# Designing a nanobody against a Treponema glucosamine-6-phosphate deaminase

A threonine at the end of a helix sits in the middle of this site on glucosamine-6-phosphate deaminase 1 from Treponema sp., with the starting nanobody's CDR1 and CDR2 gathered around it. Every structure and binding outcome here comes from prediction, not measurement.

Target: MDVSFGGIGINGHIAFNEPPEEGEAISDEAFGQLPSRTLSLTRETRTINAVTAANGYIDYIPRRCVTVGMREILSAKKVRFYMNRMWQKGIVRKIALGPVTRFAPASFFQTHPDALLTIASYVAEPPLGRLR

Starting binder: QVQLQESGGGLVQAGGSLRLSCAKSGRLFFGYVMGWFRQAPGKEREFVAAINMRNGYTNYADSVKGRFTILRDKGMNTAYLQMNSLEPEDTAVYYCAAKTLLEFGLSPFEFWGQGTQVTVSS

Folding the sequences together gives this model.
Amino acid sequence: MDVSFGGIGINGHIAFNEPPEEGEAISDEAFGQLPSRTLSLTRETRTINAVTAANGYIDYIPRRCVTVGMREILSAKKVRFYMNRMWQKGIVRKIALGPVTRFAPASFFQTHPDALLTIASYVAEPPLGRLR
Amino acid sequence: QVQLQESGGGLVQAGGSLRLSCAKSGRLFFGYVMGWFRQAPGKEREFVAAINMRNGYTNYADSVKGRFTILRDKGMNTAYLQMNSLEPEDTAVYYCAAKTLLEFGLSPFEFWGQGTQVTVSS
Repeated sequence: MDVSFGGIGINGHIAFNEPPEEGEAISDEAFGQLPSRTLSLTRETRTINAVTAANGYIDYIPRRCVTVGMREILSAKKVRFYMNRMWQKGIVRKIALGPVTRFAPASFFQTHPDALLTIASYVAEPPLGRLR
Repeated sequence: QVQLQESGGGLVQAGGSLRLSCAKSGRLFFGYVMGWFRQAPGKEREFVAAINMRNGYTNYADSVKGRFTILRDKGMNTAYLQMNSLEPEDTAVYYCAAKTLLEFGLSPFEFWGQGTQVTVSS
């Protein structure tokens, strides 16, 4: 894959490579090697898709999907992510500066040779930075 | 300004080992990722390995996994590339590179060293 484009989900996922549930037996290394596959969407992902695409009607959002795997996206020569939605504020710093972890899949791109994250300024503002 | 200084290149026989060093001067406020790229004559520059100097996470090109190891020092100003089981196809100019960590973004590699020649003879 020469180029990959995409958004980043509320929990830091890319495509539909969801963070594992507590107790799932998968390491960070194994997560980065996940192939294209069928999987169950997380509650977080179904919820935000209901808000953004279904006017809050979560029953329109499927429980399972087919996704491009982490291995395939990480192997792309060039990766371009976008964050332009208000609900993405909570994950942006975790992806950029936090640990590389399966619990924030986009964090794996910190060491990618040609990854660029494009964000709107309001996404960059900390979600709790003002505490009003 | 950020500057990168490579050292440790040279001539080595196939199956041998070599360690490259890259020292960074200048400050990157949130930290940085250090990486190695290589370019053989007539070929495009290719990624070899990278290490996040803040958290230690590493990434390797498939062609070098298991043979090369990227390491950082505790001062977080120097990265090393330990190259084992060298093959003639590893012959290239090796460039150290760095990219800044951003509070709210990911950037490409923007700082580059001058390169050091590694030659693997059969």

Numbering is sequential along each chain, not an antibody scheme. Each step alters the baseline, the best binder so far.

## CDR3 and the target strand

Q: In CDR3, Leu106 nestles against target Phe109, Gln110, Leu116 and Leu117, and their main chains hydrogen-bond at Leu117. What does Leu106Arg do?

A: Computed binding goes down sharply, and no reliable pose emerges. A charged side chain probably fits poorly in this largely nonpolar patch.

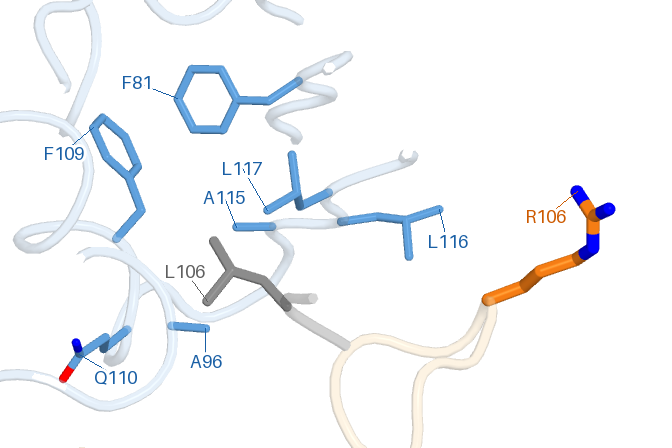
Leu106Arg, overlaid on the baseline pose near target Phe109, Leu116 and Leu117, with the old side chain gray, the new orange and target residues blue. These views use one predicted model apiece and draw its polar contacts as dashes; the text follows the consensus of the predictions, so the two can differ.

Q: Lys99, in CDR3, hydrogen-bonds to the backbone of target Gln110 and His112. What if it changes along with that leucine, in Lys99Arg + Leu106Pro?

A: The pair is predicted to be strongly deleterious, leaving the binder's placement uncertain. Proline lacks the backbone NH used in strand pairing and is a plausible culprit, though this step cannot separate the substitutions.

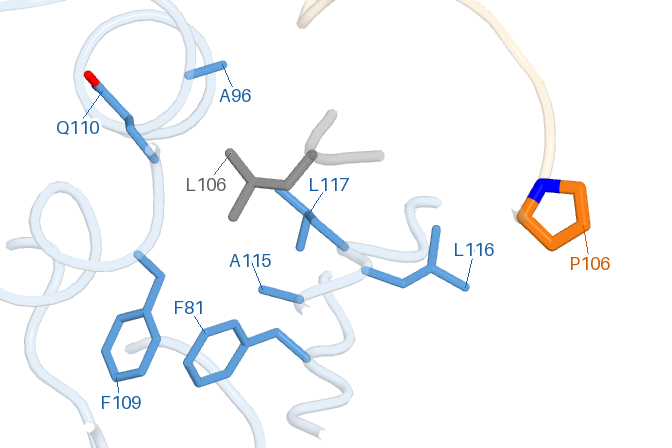
Leu106Pro, overlaid on the baseline pose near target Phe109, Leu116 and Leu117.

## CDR2 and the helical face

Q: Tyr57, in CDR2, lies against target Val100, Phe108 and the central Thr111. How does Tyr57Met fare?

A: It is expected to hurt badly, and no convincing complex forms in the model. A flexible chain may be a poor replacement for a broad, rigid ring.

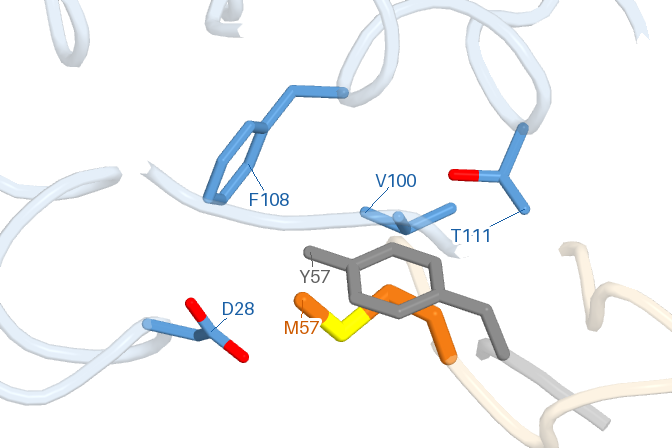
Tyr57Met with target Asp28, Val100, Phe108 and Thr111.

Q: Leu101, in CDR3, grazes target Ala96 and Leu97. What follows from Leu101Met?

A: It is predicted to be neutral, so the baseline stands. Methionine settles against target Leu97, and binder Pro108 against target Leu116, but these contacts bring no clear gain.

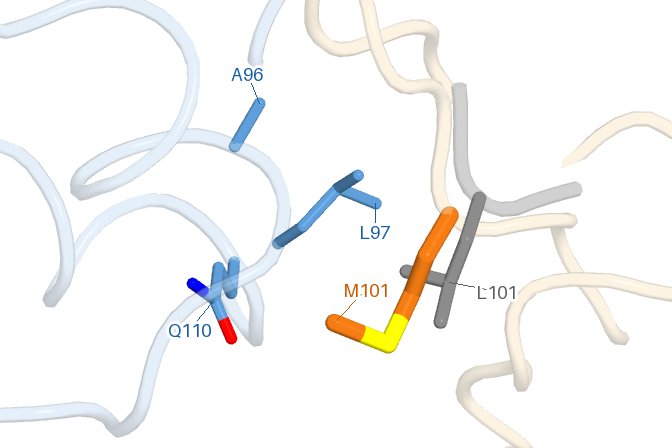
Leu101Met with target Ala96, Leu97 and Gln110.

Q: Tyr57Val + Ser107Gln replaces the ring on target Val100, Phe108 and Thr111, and a CDR3 serine that brushes target Ala115 and Leu116. What happens?

A: Computed binding goes down steeply, with no dependable pose. Losing the ring could explain this, although the glutamine's share is unknown.

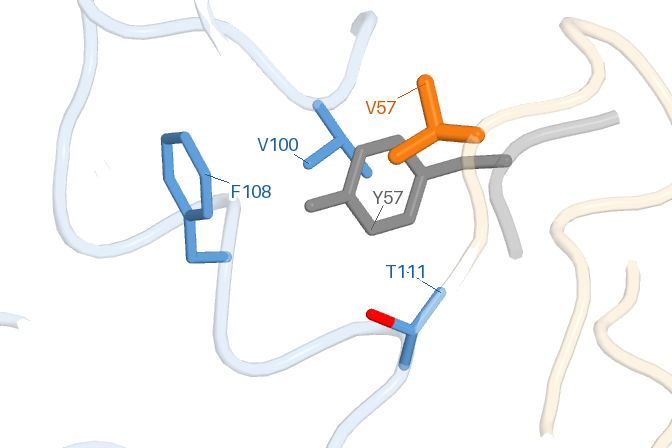
Tyr57Val with target Val100, Phe108 and Thr111.

## The helix end and adjoining loop

Q: Phe30, in CDR1, has no lasting target contact, while binder Lys99 bonds to the backbone of target Gln110 and His112. What about Phe30Asn + Lys99Arg?

A: Computed binding goes up, and both substitutions enter the baseline. Arg99 keeps lysine's bonds and also reaches the backbone of target Ala115, while Asn30 skims target Leu97. Binder Leu101 and Pro108 now rest on target Leu97 and Leu116, respectively. Arginine's branched hydrogen-bond donor may suit these carbonyls, but neither substitution is tested alone. The earlier loss with Lys99Arg now points more toward the proline.

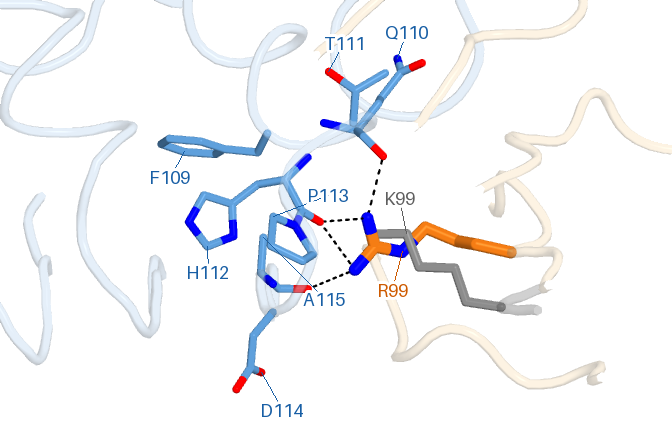
Lys99Arg with target Gln110, His112 and Ala115.

Q: Ala50, in CDR2, sits against target Thr111. What is the effect of Ala50Leu?

A: It is predicted to be severely deleterious, and the binder cannot be placed reliably. There is probably too little room for leucine.

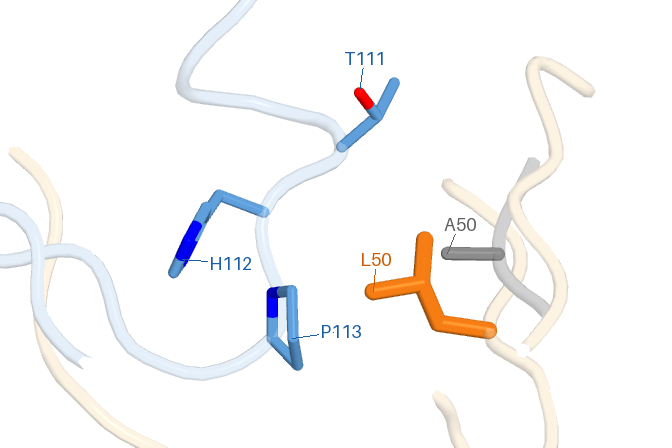
Ala50Leu with target Thr111, His112 and Pro113.

## The strand and loop flanks

Q: Gly105, in CDR3, lightly meets target Leu117 and Ile119. How does Gly105Ile compare?

A: Computed binding goes far down, without a trustworthy pose. Despite the hydrophobic neighbours, the loop may need glycine's small size or backbone freedom.

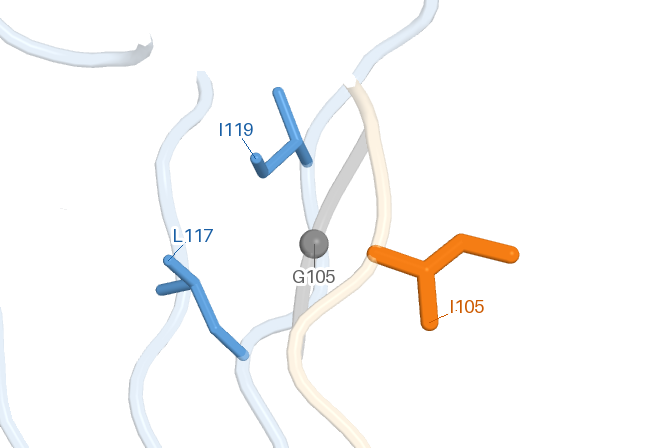
Gly105Ile with target Leu117 and Ile119.

Q: Asn55, in CDR2, leans on target Pro99 and hydrogen-bonds to the backbone of target Val100. What does Asn55Leu bring?

A: It is expected to hurt. Leucine only skims target Leu97, Gly98 and Pro99, and although contacts appear elsewhere, binder Val33 and Ala50 lose their hold on target Thr111. The missing hydrogen bond is a likely cause.

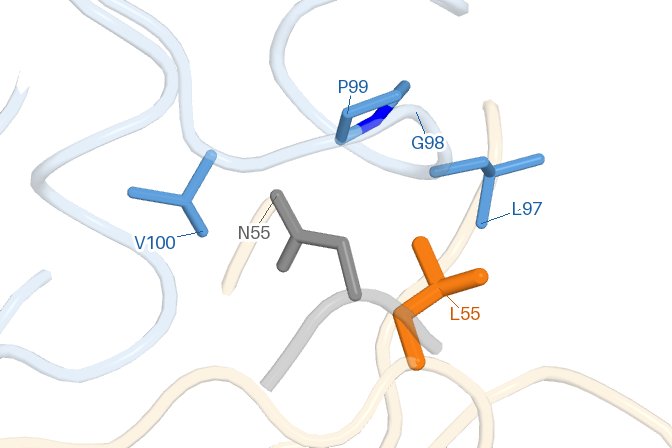
Asn55Leu with target Leu97, Gly98, Pro99 and Val100.

Q: Back at the glycine beside target Leu117 and Ile119, what does Gly105Val do?

A: It is predicted to be strongly deleterious, with no clear docking arrangement. Valine, like isoleucine, branches near the backbone and may strain or crowd the loop.

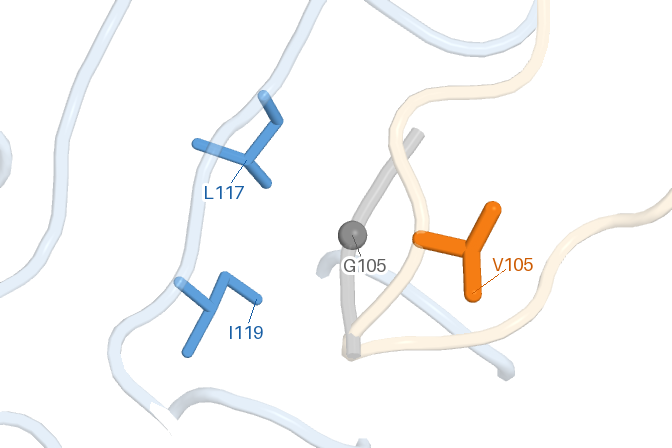
Gly105Val, overlaid on the baseline pose near target Leu117 and Ile119.

Q: Asn59, in CDR2, contacts target Thr111 and hydrogen-bonds to its backbone. What if it changes with that same glycine, in Asn59Gln + Gly105Glu?

A: Computed binding goes down heavily, and the pose is unresolved. Losing glycine may suffice to explain it, so the longer amide cannot be judged separately.

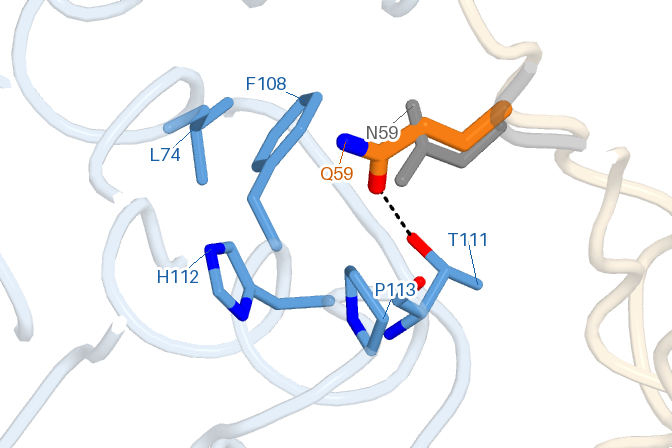
Asn59Gln with target Phe108, Thr111 and His112.

Q: Binder Tyr57 now spans target Asp28, Glu29, Val100 and Phe108. Where does Tyr57Ser lead?

A: It is expected to hurt. Serine retains only target Val100, and binder Val33 and Ala50 come away from target Thr111. A new salt bridge from binder Asp62 to target Arg71 apparently cannot replace the ring's broad coverage.

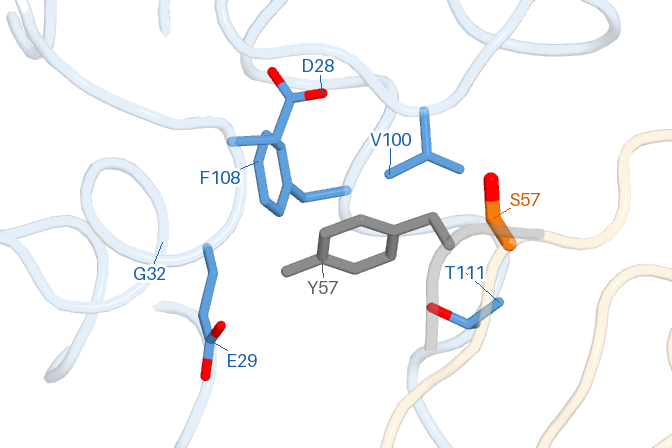
Tyr57Ser with target Asp28, Glu29, Val100 and Phe108.

## CDR3 between helix and strand

Q: Val33, in CDR1, rests on target Gln110 and Thr111, while Phe104, in CDR3, brushes target Leu117, Ile119 and Ala124. What comes of Val33Gln + Phe104Leu?

A: Computed binding goes down greatly. The binder shifts, with Leu104 meeting target Val92, Arg93, Leu97, Ile119 and Ala124, and Gln33 finding no stable partner. Binder Phe47 leaves target Pro113, and binder Asp62 approaches the like-charged target Asp28. Disruption at the centre may outweigh the leucine's new contacts.

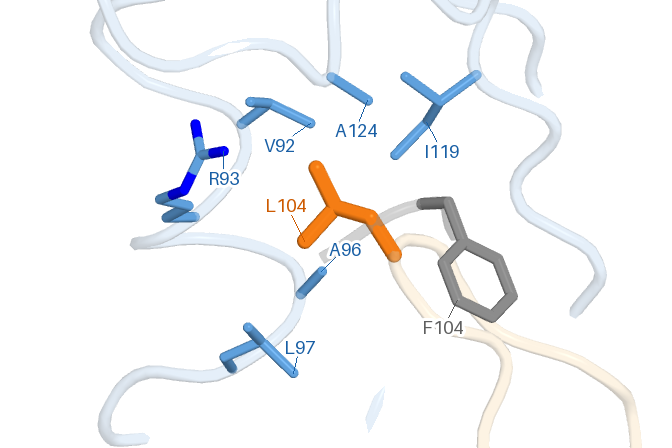
Phe104Leu with target Val92, Arg93, Leu97, Ile119 and Ala124.

Q: Binder Ser107 makes glancing contact with target Ala115 and Leu116. How does Ser107Arg fare?

A: It is predicted to be beneficial and joins the baseline. Arginine touches the same residues just as lightly, so the contacts do not explain the gain.

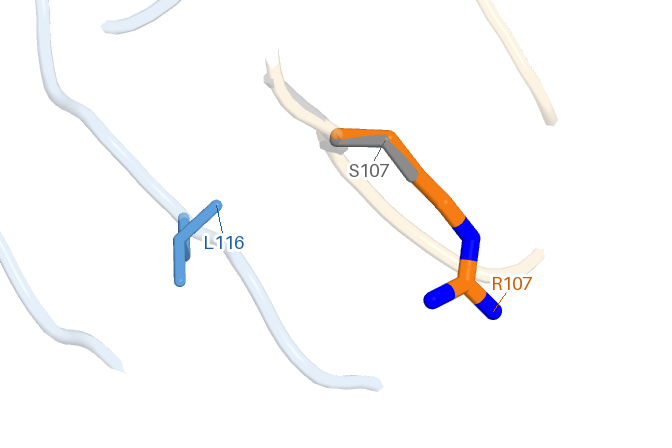
Ser107Arg with target Leu116.

Q: Binder Leu101 now lies against target Leu97 and Gln110. What does Leu101Phe do?

A: Computed binding goes down. The ring reaches target Val92, Ala96, Leu97 and Ile119, and hydrogen bonds appear elsewhere. However, it leaves target Gln110, and binder Glu103 loses its packing against target Leu97. The added bulk may displace more useful interactions.

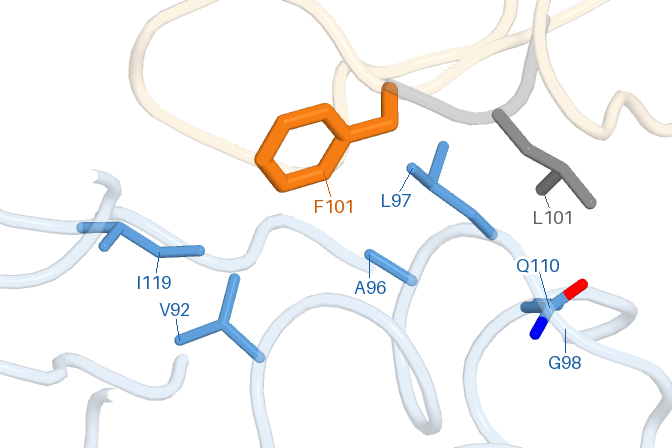
Leu101Phe with target Val92, Ala96, Leu97 and Ile119.

Q: Binder Glu103 forms a salt bridge with target Arg93 and rests on target Leu97, while binder Phe104 grazes target Leu117, Ile119 and Ala124. What about Glu103Asp + Phe104Leu?

A: The pair is predicted to be neutral and is not kept. The shorter aspartate loses the salt bridge, while Leu104 gains a main-chain hydrogen bond with target Ile119 and contact with target Ser121. These effects may cancel. Leucine's tolerance here also casts suspicion on Val33Gln in the earlier pair.

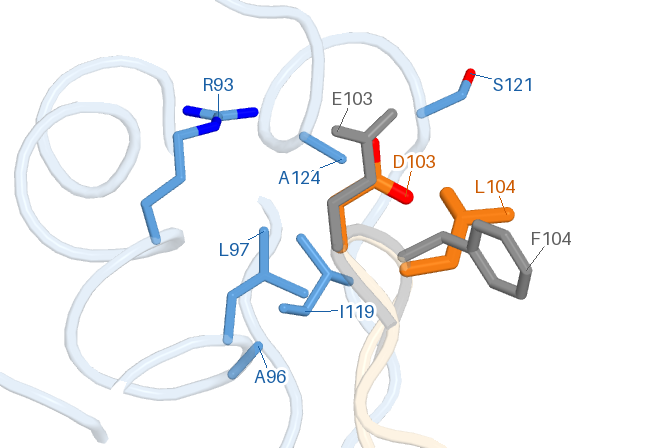
Glu103Asp + Phe104Leu with target Arg93, Leu97, Ile119 and Ser121.

## The whole interface

The best design carries Phe30Asn + Lys99Arg + Ser107Arg. Its predicted binding is far better than the start's, and its interface is confidently modelled.

Final binder: QVQLQESGGGLVQAGGSLRLSCAKSGRLFNGYVMGWFRQAPGKEREFVAAINMRNGYTNYADSVKGRFTILRDKGMNTAYLQMNSLEPEDTAVYYCAARTLLEFGLRPFEFWGQGTQVTVSS

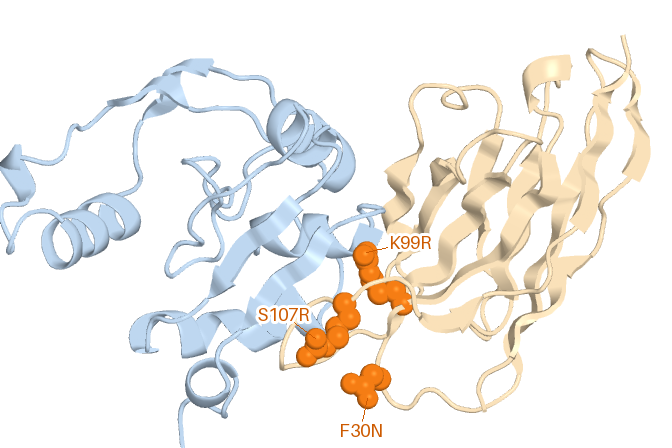
The final complex, target pale blue and binder pale orange, with side chains that differ from the start as orange spheres.

The predictions favor a binder with hydrophobic Leu106 against the target strand, aromatic Tyr57 across target Val100 and Phe108, and compact Val33 and Ala50 at target Thr111. They also favor side chains that hydrogen-bond to the target backbone, as binder Asn55, Asn59 and Arg99 do, though Arg99's benefit is seen only alongside Asn30. Elsewhere in CDR3, they prefer glycine at 105, leucine or methionine at 101 and, for unclear reasons, arginine at 107.

They argue against a positive charge at binder position 106, added bulk at 50, 101 or 105, and losing the ring at 57 or the amide at 55.